Biochemist: The target is an AMP-binding enzyme from Streptomyces fulvoviolaceus, possibly just one domain, and the binder is an antibody Fv.

Target: PEVERVLYEHPAILEAAVVGLTHPRWGEVPRAFVVFRPGTSAGTDELRDFCRTRLAKFKVPVRFDVVD

Starting Fv: VH: QVKLVQSGAEVKKPGASVKVSCKASGYTLTDYHVAWVRQAPGQGLEWIGEIDPEKGKTNYAQKFQGRATMTADTSTSTVYMELSSLRSEDTAVYYCARLATPEDLGIVWGQGTTVTVSS VL: DIQMTQSPSSLSASVGDRVTITCQASQDINDLLNWYQQKPGKAPKLLIYYGDILESGVPSRFSGSGSGTDYTFTISSLQPEDIATYYCQQDAAYPITFGGGTKVEIK

This is the structural model for those sequences.
Amino acid sequence: PEVERVLYEHPAILEAAVVGLTHPRWGEVPRAFVVFRPGTSAGTDELRDFCRTRLAKFKVPVRFDVVD
Amino acid sequence: QVKLVQSGAEVKKPGASVKVSCKASGYTLTDYHVAWVRQAPGQGLEWIGEIDPEKGKTNYAQKFQGRATMTADTSTSTVYMELSSLRSEDTAVYYCARLATPEDLGIVWGQGTTVTVSS
Amino acid sequence: DIQMTQSPSSLSASVGDRVTITCQASQDINDLLNWYQQKPGKAPKLLIYYGDILESGVPSRFSGSGSGTDYTFTISSLQPEDIATYYCQQDAAYPITFGGGTKVEIK
Repeated sequence: PEVERVLYEHPAILEAAVVGLTHPRWGEVPRAFVVFRPGTSAGTDELRDFCRTRLAKFKVPVRFDVVD
Repeated sequence: QVKLVQSGAEVKKPGASVKVSCKASGYTLTDYHVAWVRQAPGQGLEWIGEIDPEKGKTNYAQKFQGRATMTADTSTSTVYMELSSLRSEDTAVYYCARLATPEDLGIVWGQGTTVTVSS
Repeated sequence: DIQMTQSPSSLSASVGDRVTITCQASQDINDLLNWYQQKPGKAPKLLIYYGDILESGVPSRFSGSGSGTDYTFTISSLQPEDIATYYCQQDAAYPITFGGGTKVEIK
């Protein structure tokens, strides 16, 4: 929920959902699904950087999936 | 510049042991797991296991359990893989690889070490 | 153990052709799948991680797709420098496992 609220602050994000991704080395890490506002987009690096300045390191999603 | 440099080629007889080194530079060894992967001539990639250099924790593929031993020396930024009771089918190129973290998804490979087991 | 069934084991195609390689896991791997390129005498090179994310500096003609147990690697327009063997690798559970590889050649 904290991660989703931070993502909603990004001007390109219309909707966001964050789930856990179980990884054998790291346990649970965040995975984000995002919907962009019409006519907008953002790359994975931009979204990760946006999150890095607003979240603790371990809360930054490891991947972003764009959905409709 | 992140780099993994492996020790040189080895020729061994059946029943012997081999210990391959993998020296890390350009990063802090304890921040990343290191995997060992081998490739027999003309064959695919085979995961041997991996080590967490910070805690010394290891995971081995079943086929190597009891024969492979991975260790880390943080003072020299080096990980090791020792394989005992060598057989001819252990002839392969052995690679070390620095694995991804949630913060750094890149993977860095060593140059490979050829181990030849022949009588 | 998670078994990775990769096909075909080899293929031959012309420059400019679309090439497709598949990888099937014996159980759901939650998109935790990497694709590697390996040229003779060289270490593998990561091309794609997490099923469909292109590693930095990898040409856009390479792509991945799929989910669950079924994954596909595609070269949209084969180039001479793409001659290599390609491997999938699951990163979802120990022991880590690779597909058997696909050798790609130019006709």

What is the site like?

Structural biologist: Leu21, Pro24, Trp26 and Val62 offer nonpolar surface beside His23 and several arginines, notably Arg25 and Arg63. Target residues have no prefix, while H: and L: mark the antibody's heavy and light chains, each numbered sequentially. All structures and outcomes here are computed predictions, untested by experiment.

Biochemist: What does L:Leu32Tyr/L:Tyr94His do?

Structural biologist: L:Leu32 rests against Leu21 and His23, and L:Tyr94 against Pro24. Predicted binding is about the same, so the starting design stays. The histidine still meets Pro24, while the new tyrosine keeps His23 but loses Leu21. Added contacts elsewhere, including H:Leu105 with Val62, may compensate.

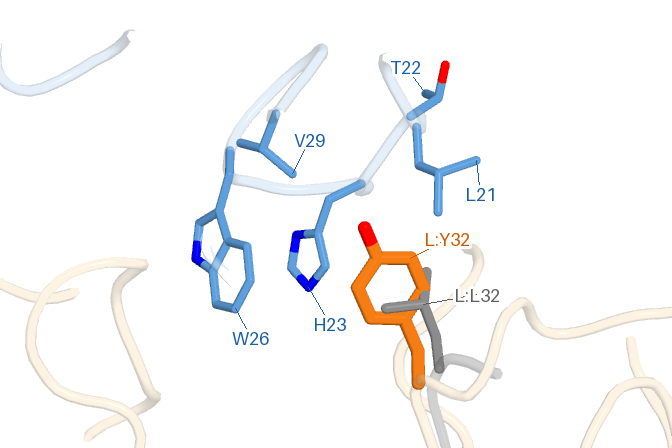
L:Leu32Tyr, with the old side chain gray, the new orange, and target residues Leu21, Thr22, His23, Trp26 and Val29 blue. In every panel, a dashed line is a polar contact in that particular model; a bond that most other predictions lack is treated as absent in the text.

Biochemist: And L:Tyr50Gln?

Structural biologist: This CDR-L2 tyrosine lies against Val62 and Arg63, its backbone hydrogen-bonding to Arg63. The candidate is predicted to bind more tightly and becomes the running best. Glutamine keeps that bond but gives up the packing, and H:Pro102 loses its backbone bond to Arg48. The contacts don't explain the gain.

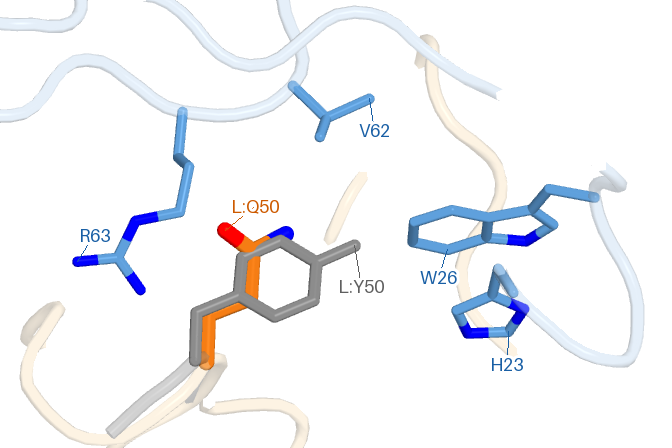
L:Tyr50Gln beside His23, Trp26, Val62 and Arg63.

Biochemist: What about L:Ala92Gly?

Structural biologist: The alanine, in CDR-L3, only grazes Pro24. Predicted binding holds steady, and alanine stays. Glycine grazes Pro24 too, so the methyl group seems dispensable.

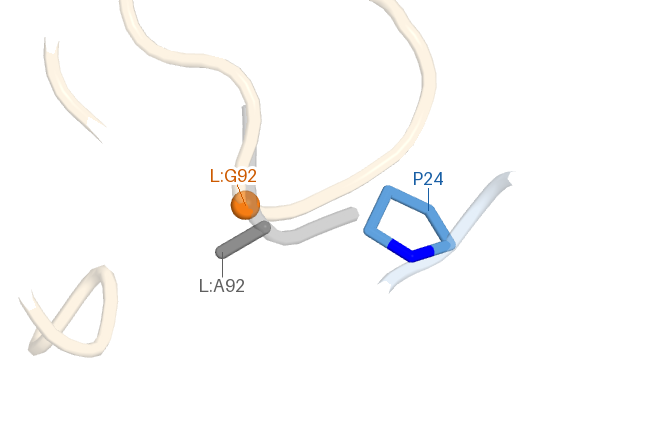
L:Ala92Gly near Pro24.

Biochemist: How does H:Glu103Tyr fare?

Structural biologist: This CDR-H3 glutamate leans on Lys57, with a backbone hydrogen bond to Arg52. There is no clear predicted change, so it isn't adopted. Tyrosine touches Lys57 and Phe58 but lacks the Arg52 bond, perhaps an even trade.

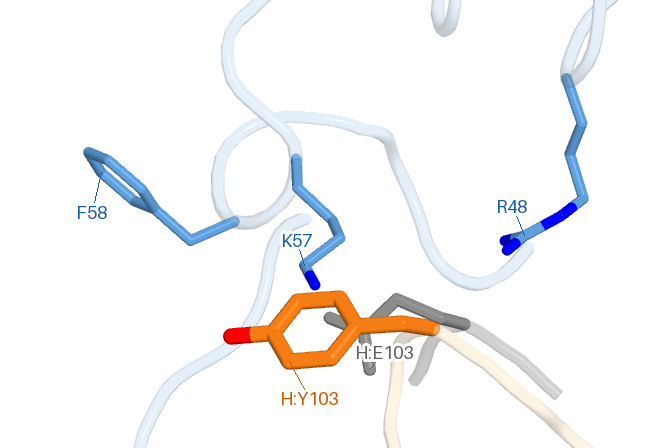
H:Glu103Tyr with Arg48, Lys57 and Phe58.

Biochemist: What comes of L:Gln50Arg/L:Ala92Leu?

Structural biologist: The glutamine's backbone bonds to Arg63, and the alanine skims Pro24. The pair brings a large predicted loss and is dropped. No reliable binding arrangement emerges. Arginine may repel Arg63, or leucine may crowd Pro24, but their effects can't be separated.

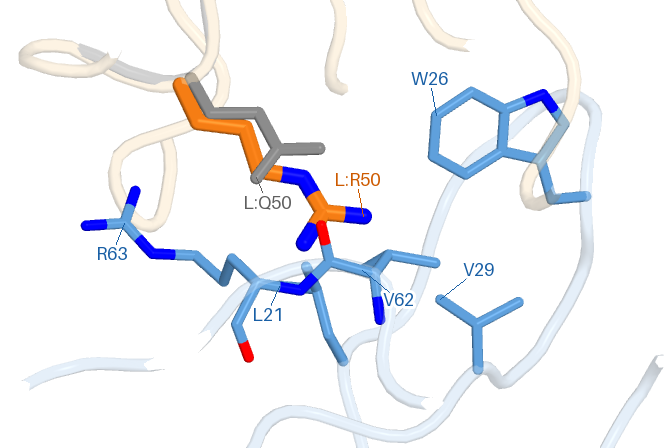
L:Gln50Arg among Leu21, Trp26, Val29, Val62 and Arg63.

Biochemist: And L:Ala93Val?

Structural biologist: This alanine also just brushes Pro24. Binding is predicted to stay level, leaving the running best unchanged. Valine makes no closer contact. The H:Pro102 bond to Arg48 returns, as it does with L:Ala92Gly and H:Glu103Tyr, so that bond seems to matter little.

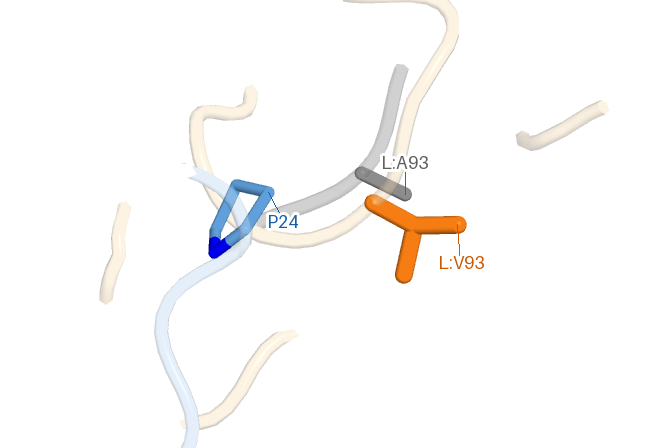
L:Ala93Val next to Pro24.

Biochemist: What happens with L:Leu32Arg/L:Tyr49Phe?

Structural biologist: The leucine covers Leu21 and His23, while the framework tyrosine hardly reaches Arg48. This candidate is predicted to bind far more weakly and is set aside. Its placement is uncertain. A charge against nonpolar Leu21 is a plausible cause, though the lost tyrosine hydroxyl could contribute.

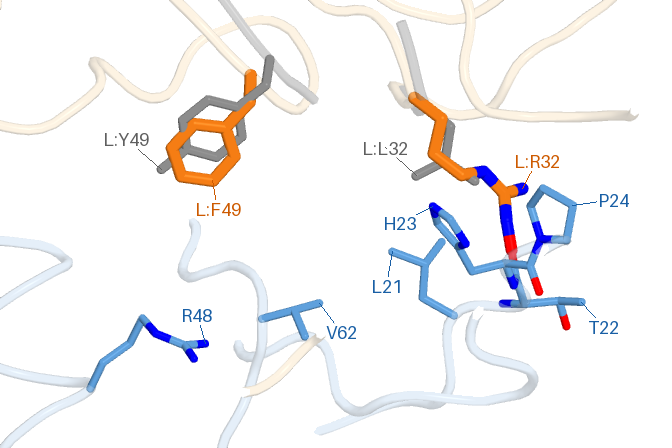
L:Leu32Arg/L:Tyr49Phe with Leu21, Thr22, His23, Pro24, Arg48 and Val62.

Biochemist: How about H:Glu50Asp/L:Ile53Lys?

Structural biologist: The glutamate forms a salt bridge with Arg25, and the isoleucine lightly touches Arg63. Together the substitutions are predicted to boost binding, and both join the running best. The shorter aspartate preserves the bridge. Lysine lies along Arg63, despite their like charges, and hydrogen-bonds to the Phe64 backbone. That bond may help, but neither substitution is seen alone.

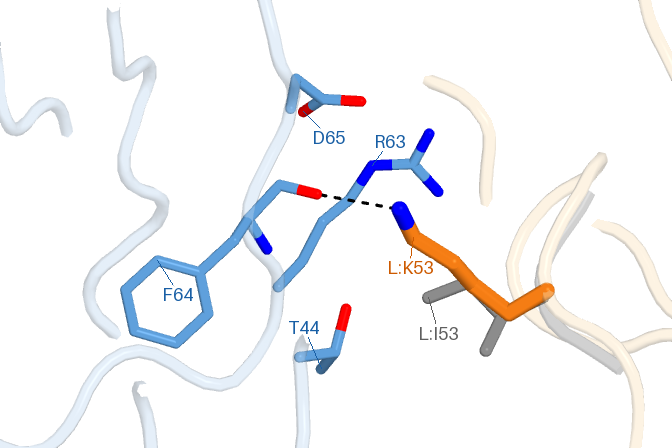
L:Ile53Lys beside Thr44, Arg63, Phe64 and Asp65.

Biochemist: What does L:Asp91His do?

Structural biologist: This CDR-L3 aspartate hydrogen-bonds to His23 and pairs with the charge of Arg25. Replacing it is predicted to diminish binding sharply, so aspartate stays. The complex can't be modelled with confidence, probably because a bulkier, mostly neutral histidine cannot supply the salt bridge.

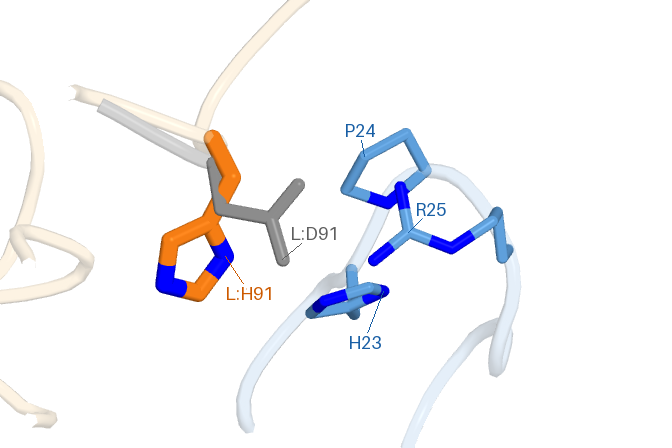
L:Asp91His with His23, Pro24 and Arg25.

Biochemist: And H:Asp50Lys/L:Gly51Arg?

Structural biologist: H:Asp50 bridges to Arg25, whereas the glycine has no consistent target contact. The predicted loss is large, and neither is kept. There is no dependable structure to inspect, but lysine likely turns attraction to Arg25 into repulsion. Replacing glycine could also strain CDR-L2.

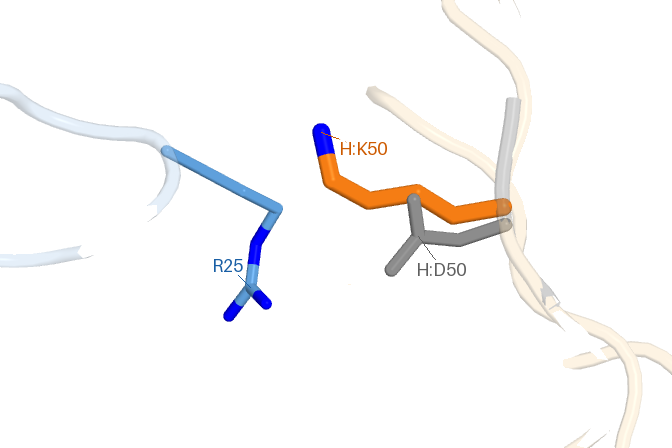
H:Asp50Lys near Arg25.

Biochemist: What about H:His33Phe/L:Gln50Tyr?

Structural biologist: The CDR-H1 histidine sits against Arg25. In the running best, L:Gln50 now lies against Arg63 and hydrogen-bonds to the Val62 backbone, besides its own backbone bond to Arg63. Much weaker binding is predicted, so both residues stay. Phenylalanine still meets Arg25, and tyrosine contacts Trp26, Val62 and Arg63 but lacks the Val62 bond. That bond may outweigh extra packing, although losing histidine's polarity could also hurt.

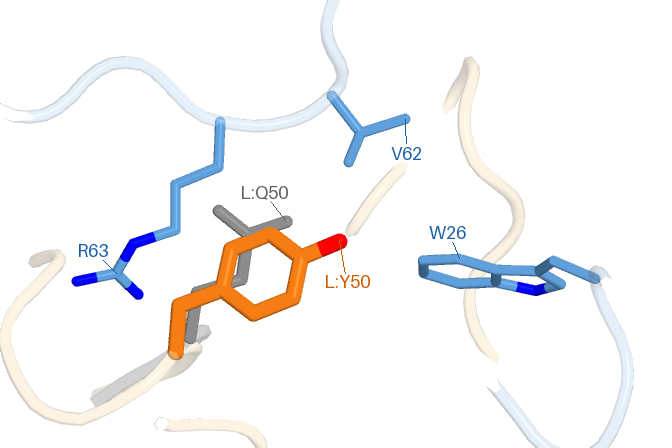
L:Gln50Tyr beside Trp26, Val62 and Arg63.

Biochemist: How does H:Leu99His/L:Leu32Asn fare?

Structural biologist: H:Leu99 flanks Arg25, and L:Leu32 meets Leu21 and His23. The pair is predicted to diminish binding greatly and is discarded. The antibody finds no convincing position. Both substitutions put polar groups where leucines pack, so either could be responsible.

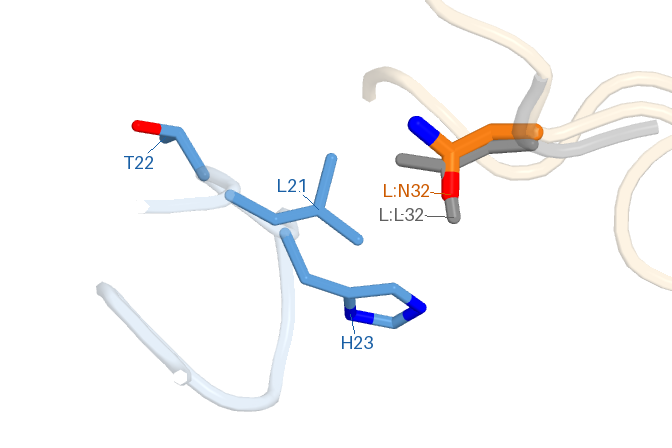
L:Leu32Asn with Leu21, Thr22 and His23.

Biochemist: And L:Asp52Asn?

Structural biologist: The aspartate makes a salt bridge with Arg63 but sits near the negative Asp65. Predicted affinity scarcely moves, and the running best stands. Asparagine hydrogen-bonds to Arg63, while L:Lys53 stops packing there. Relief from repulsion may offset the lost contacts.

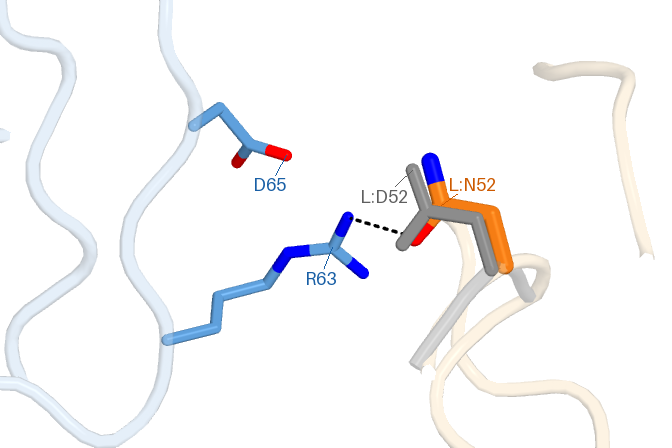
L:Asp52Asn near Arg63 and Asp65.

Biochemist: What comes of H:Leu105Phe/L:Gln50Tyr?

Structural biologist: The leucine touches Trp26, and the glutamine engages Arg63 and the Val62 backbone. A large predicted loss rules this candidate out. Both new rings contact Trp26 and Val62, and phenylalanine reaches Arg48. However, the bond to the Val62 backbone disappears, as do L:Lys53's bond to Phe64 and its packing against Arg63. Added bulk may disrupt this polar network, though neither substitution can be blamed alone.

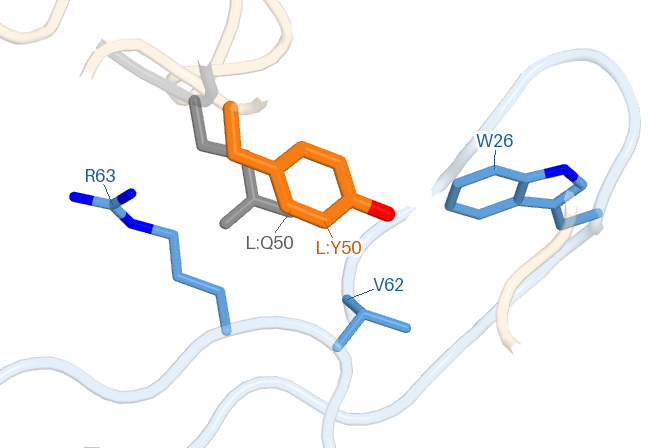
L:Gln50Tyr with Trp26, Val62 and Arg63.

Biochemist: What about H:Thr101Ser/L:Glu55Gln?

Structural biologist: The threonine skims Trp26, and the glutamate makes no lasting contact. Binding is predicted to be essentially unchanged, so neither carries forward. The replacements stay just as peripheral, which probably explains it, although H:Ala100 gains packing against Trp26.

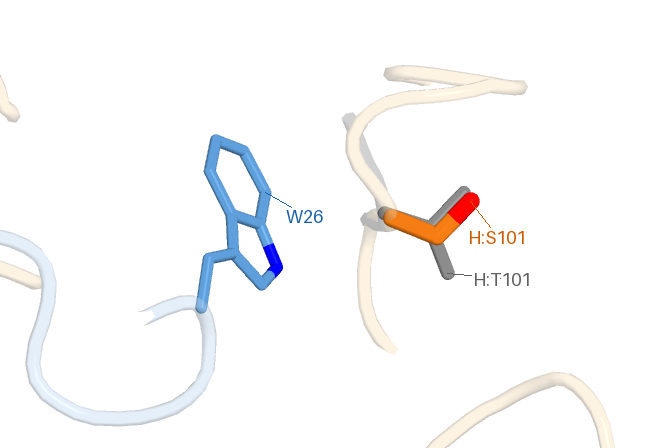
H:Thr101Ser beside Trp26.

Biochemist: And L:Leu32Ser?

Structural biologist: This is again the leucine against Leu21 and His23. The candidate is predicted to bind much more weakly, so leucine remains. No trustworthy complex emerges, and serine is probably too small and polar to cover the patch. That fits the predicted losses in pairs containing arginine or asparagine here, and the tolerance of tyrosine's broad ring.

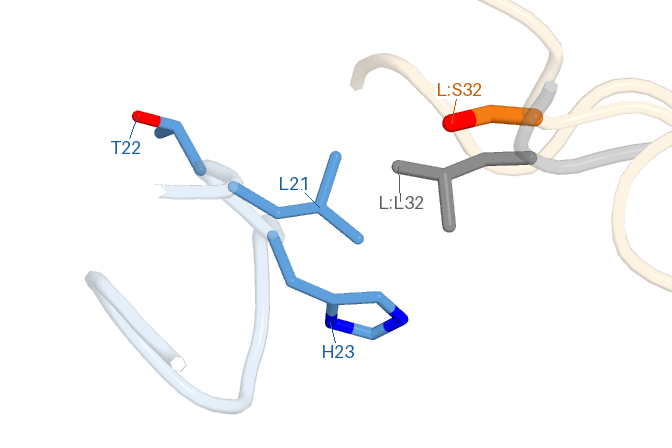
L:Leu32Ser near Leu21, Thr22 and His23.

Biochemist: Which design is best overall?

Structural biologist: The one carrying H:Glu50Asp/L:Tyr50Gln/L:Ile53Lys. It is predicted to bind far more tightly than the start, with moderate confidence in the modelled interface.

Final Fv: VH: QVKLVQSGAEVKKPGASVKVSCKASGYTLTDYHVAWVRQAPGQGLEWIGDIDPEKGKTNYAQKFQGRATMTADTSTSTVYMELSSLRSEDTAVYYCARLATPEDLGIVWGQGTTVTVSS VL: DIQMTQSPSSLSASVGDRVTITCQASQDINDLLNWYQQKPGKAPKLLIYQGDKLESGVPSRFSGSGSGTDYTFTISSLQPEDIATYYCQQDAAYPITFGGGTKVEIK

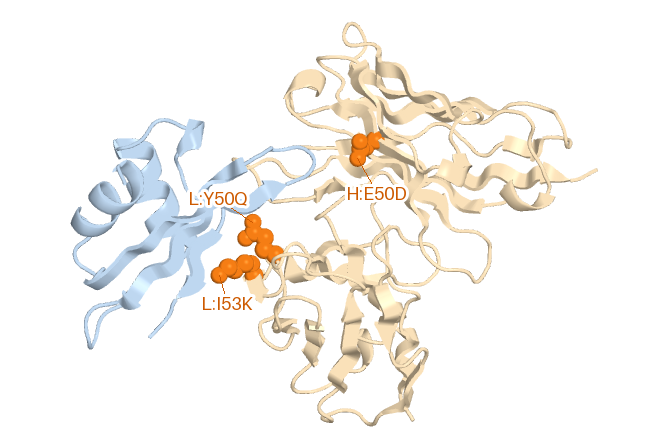
The whole final complex, target pale blue and binder pale orange, with side chains that differ from the start as orange spheres.

Biochemist: So what does this target want from a binder?

Structural biologist: The predictions favor acids around Arg25, at H:Asp50 and L:Asp91, flanked by H:His33 and H:Leu99. They favor a sizeable hydrophobic side chain like L:Leu32 against Leu21 and His23. CDR-H3 covers Trp26 and Val62, while L:Asp31 and L:Asp52 pair with Arg63, though the latter can be asparagine.

Along the stretch from Val62 to Phe64, they favor flexible polar side chains that reach the target backbone: L:Gln50 and, less certainly, L:Lys53. They argue against removing the acids around Arg25, making L:Leu32 small or strongly polar, or exchanging L:Gln50's hydrogen bonding for aromatic bulk. Modest substitutions at the rim, such as at L:Ala92, L:Ala93 or H:Thr101, offer little predicted benefit.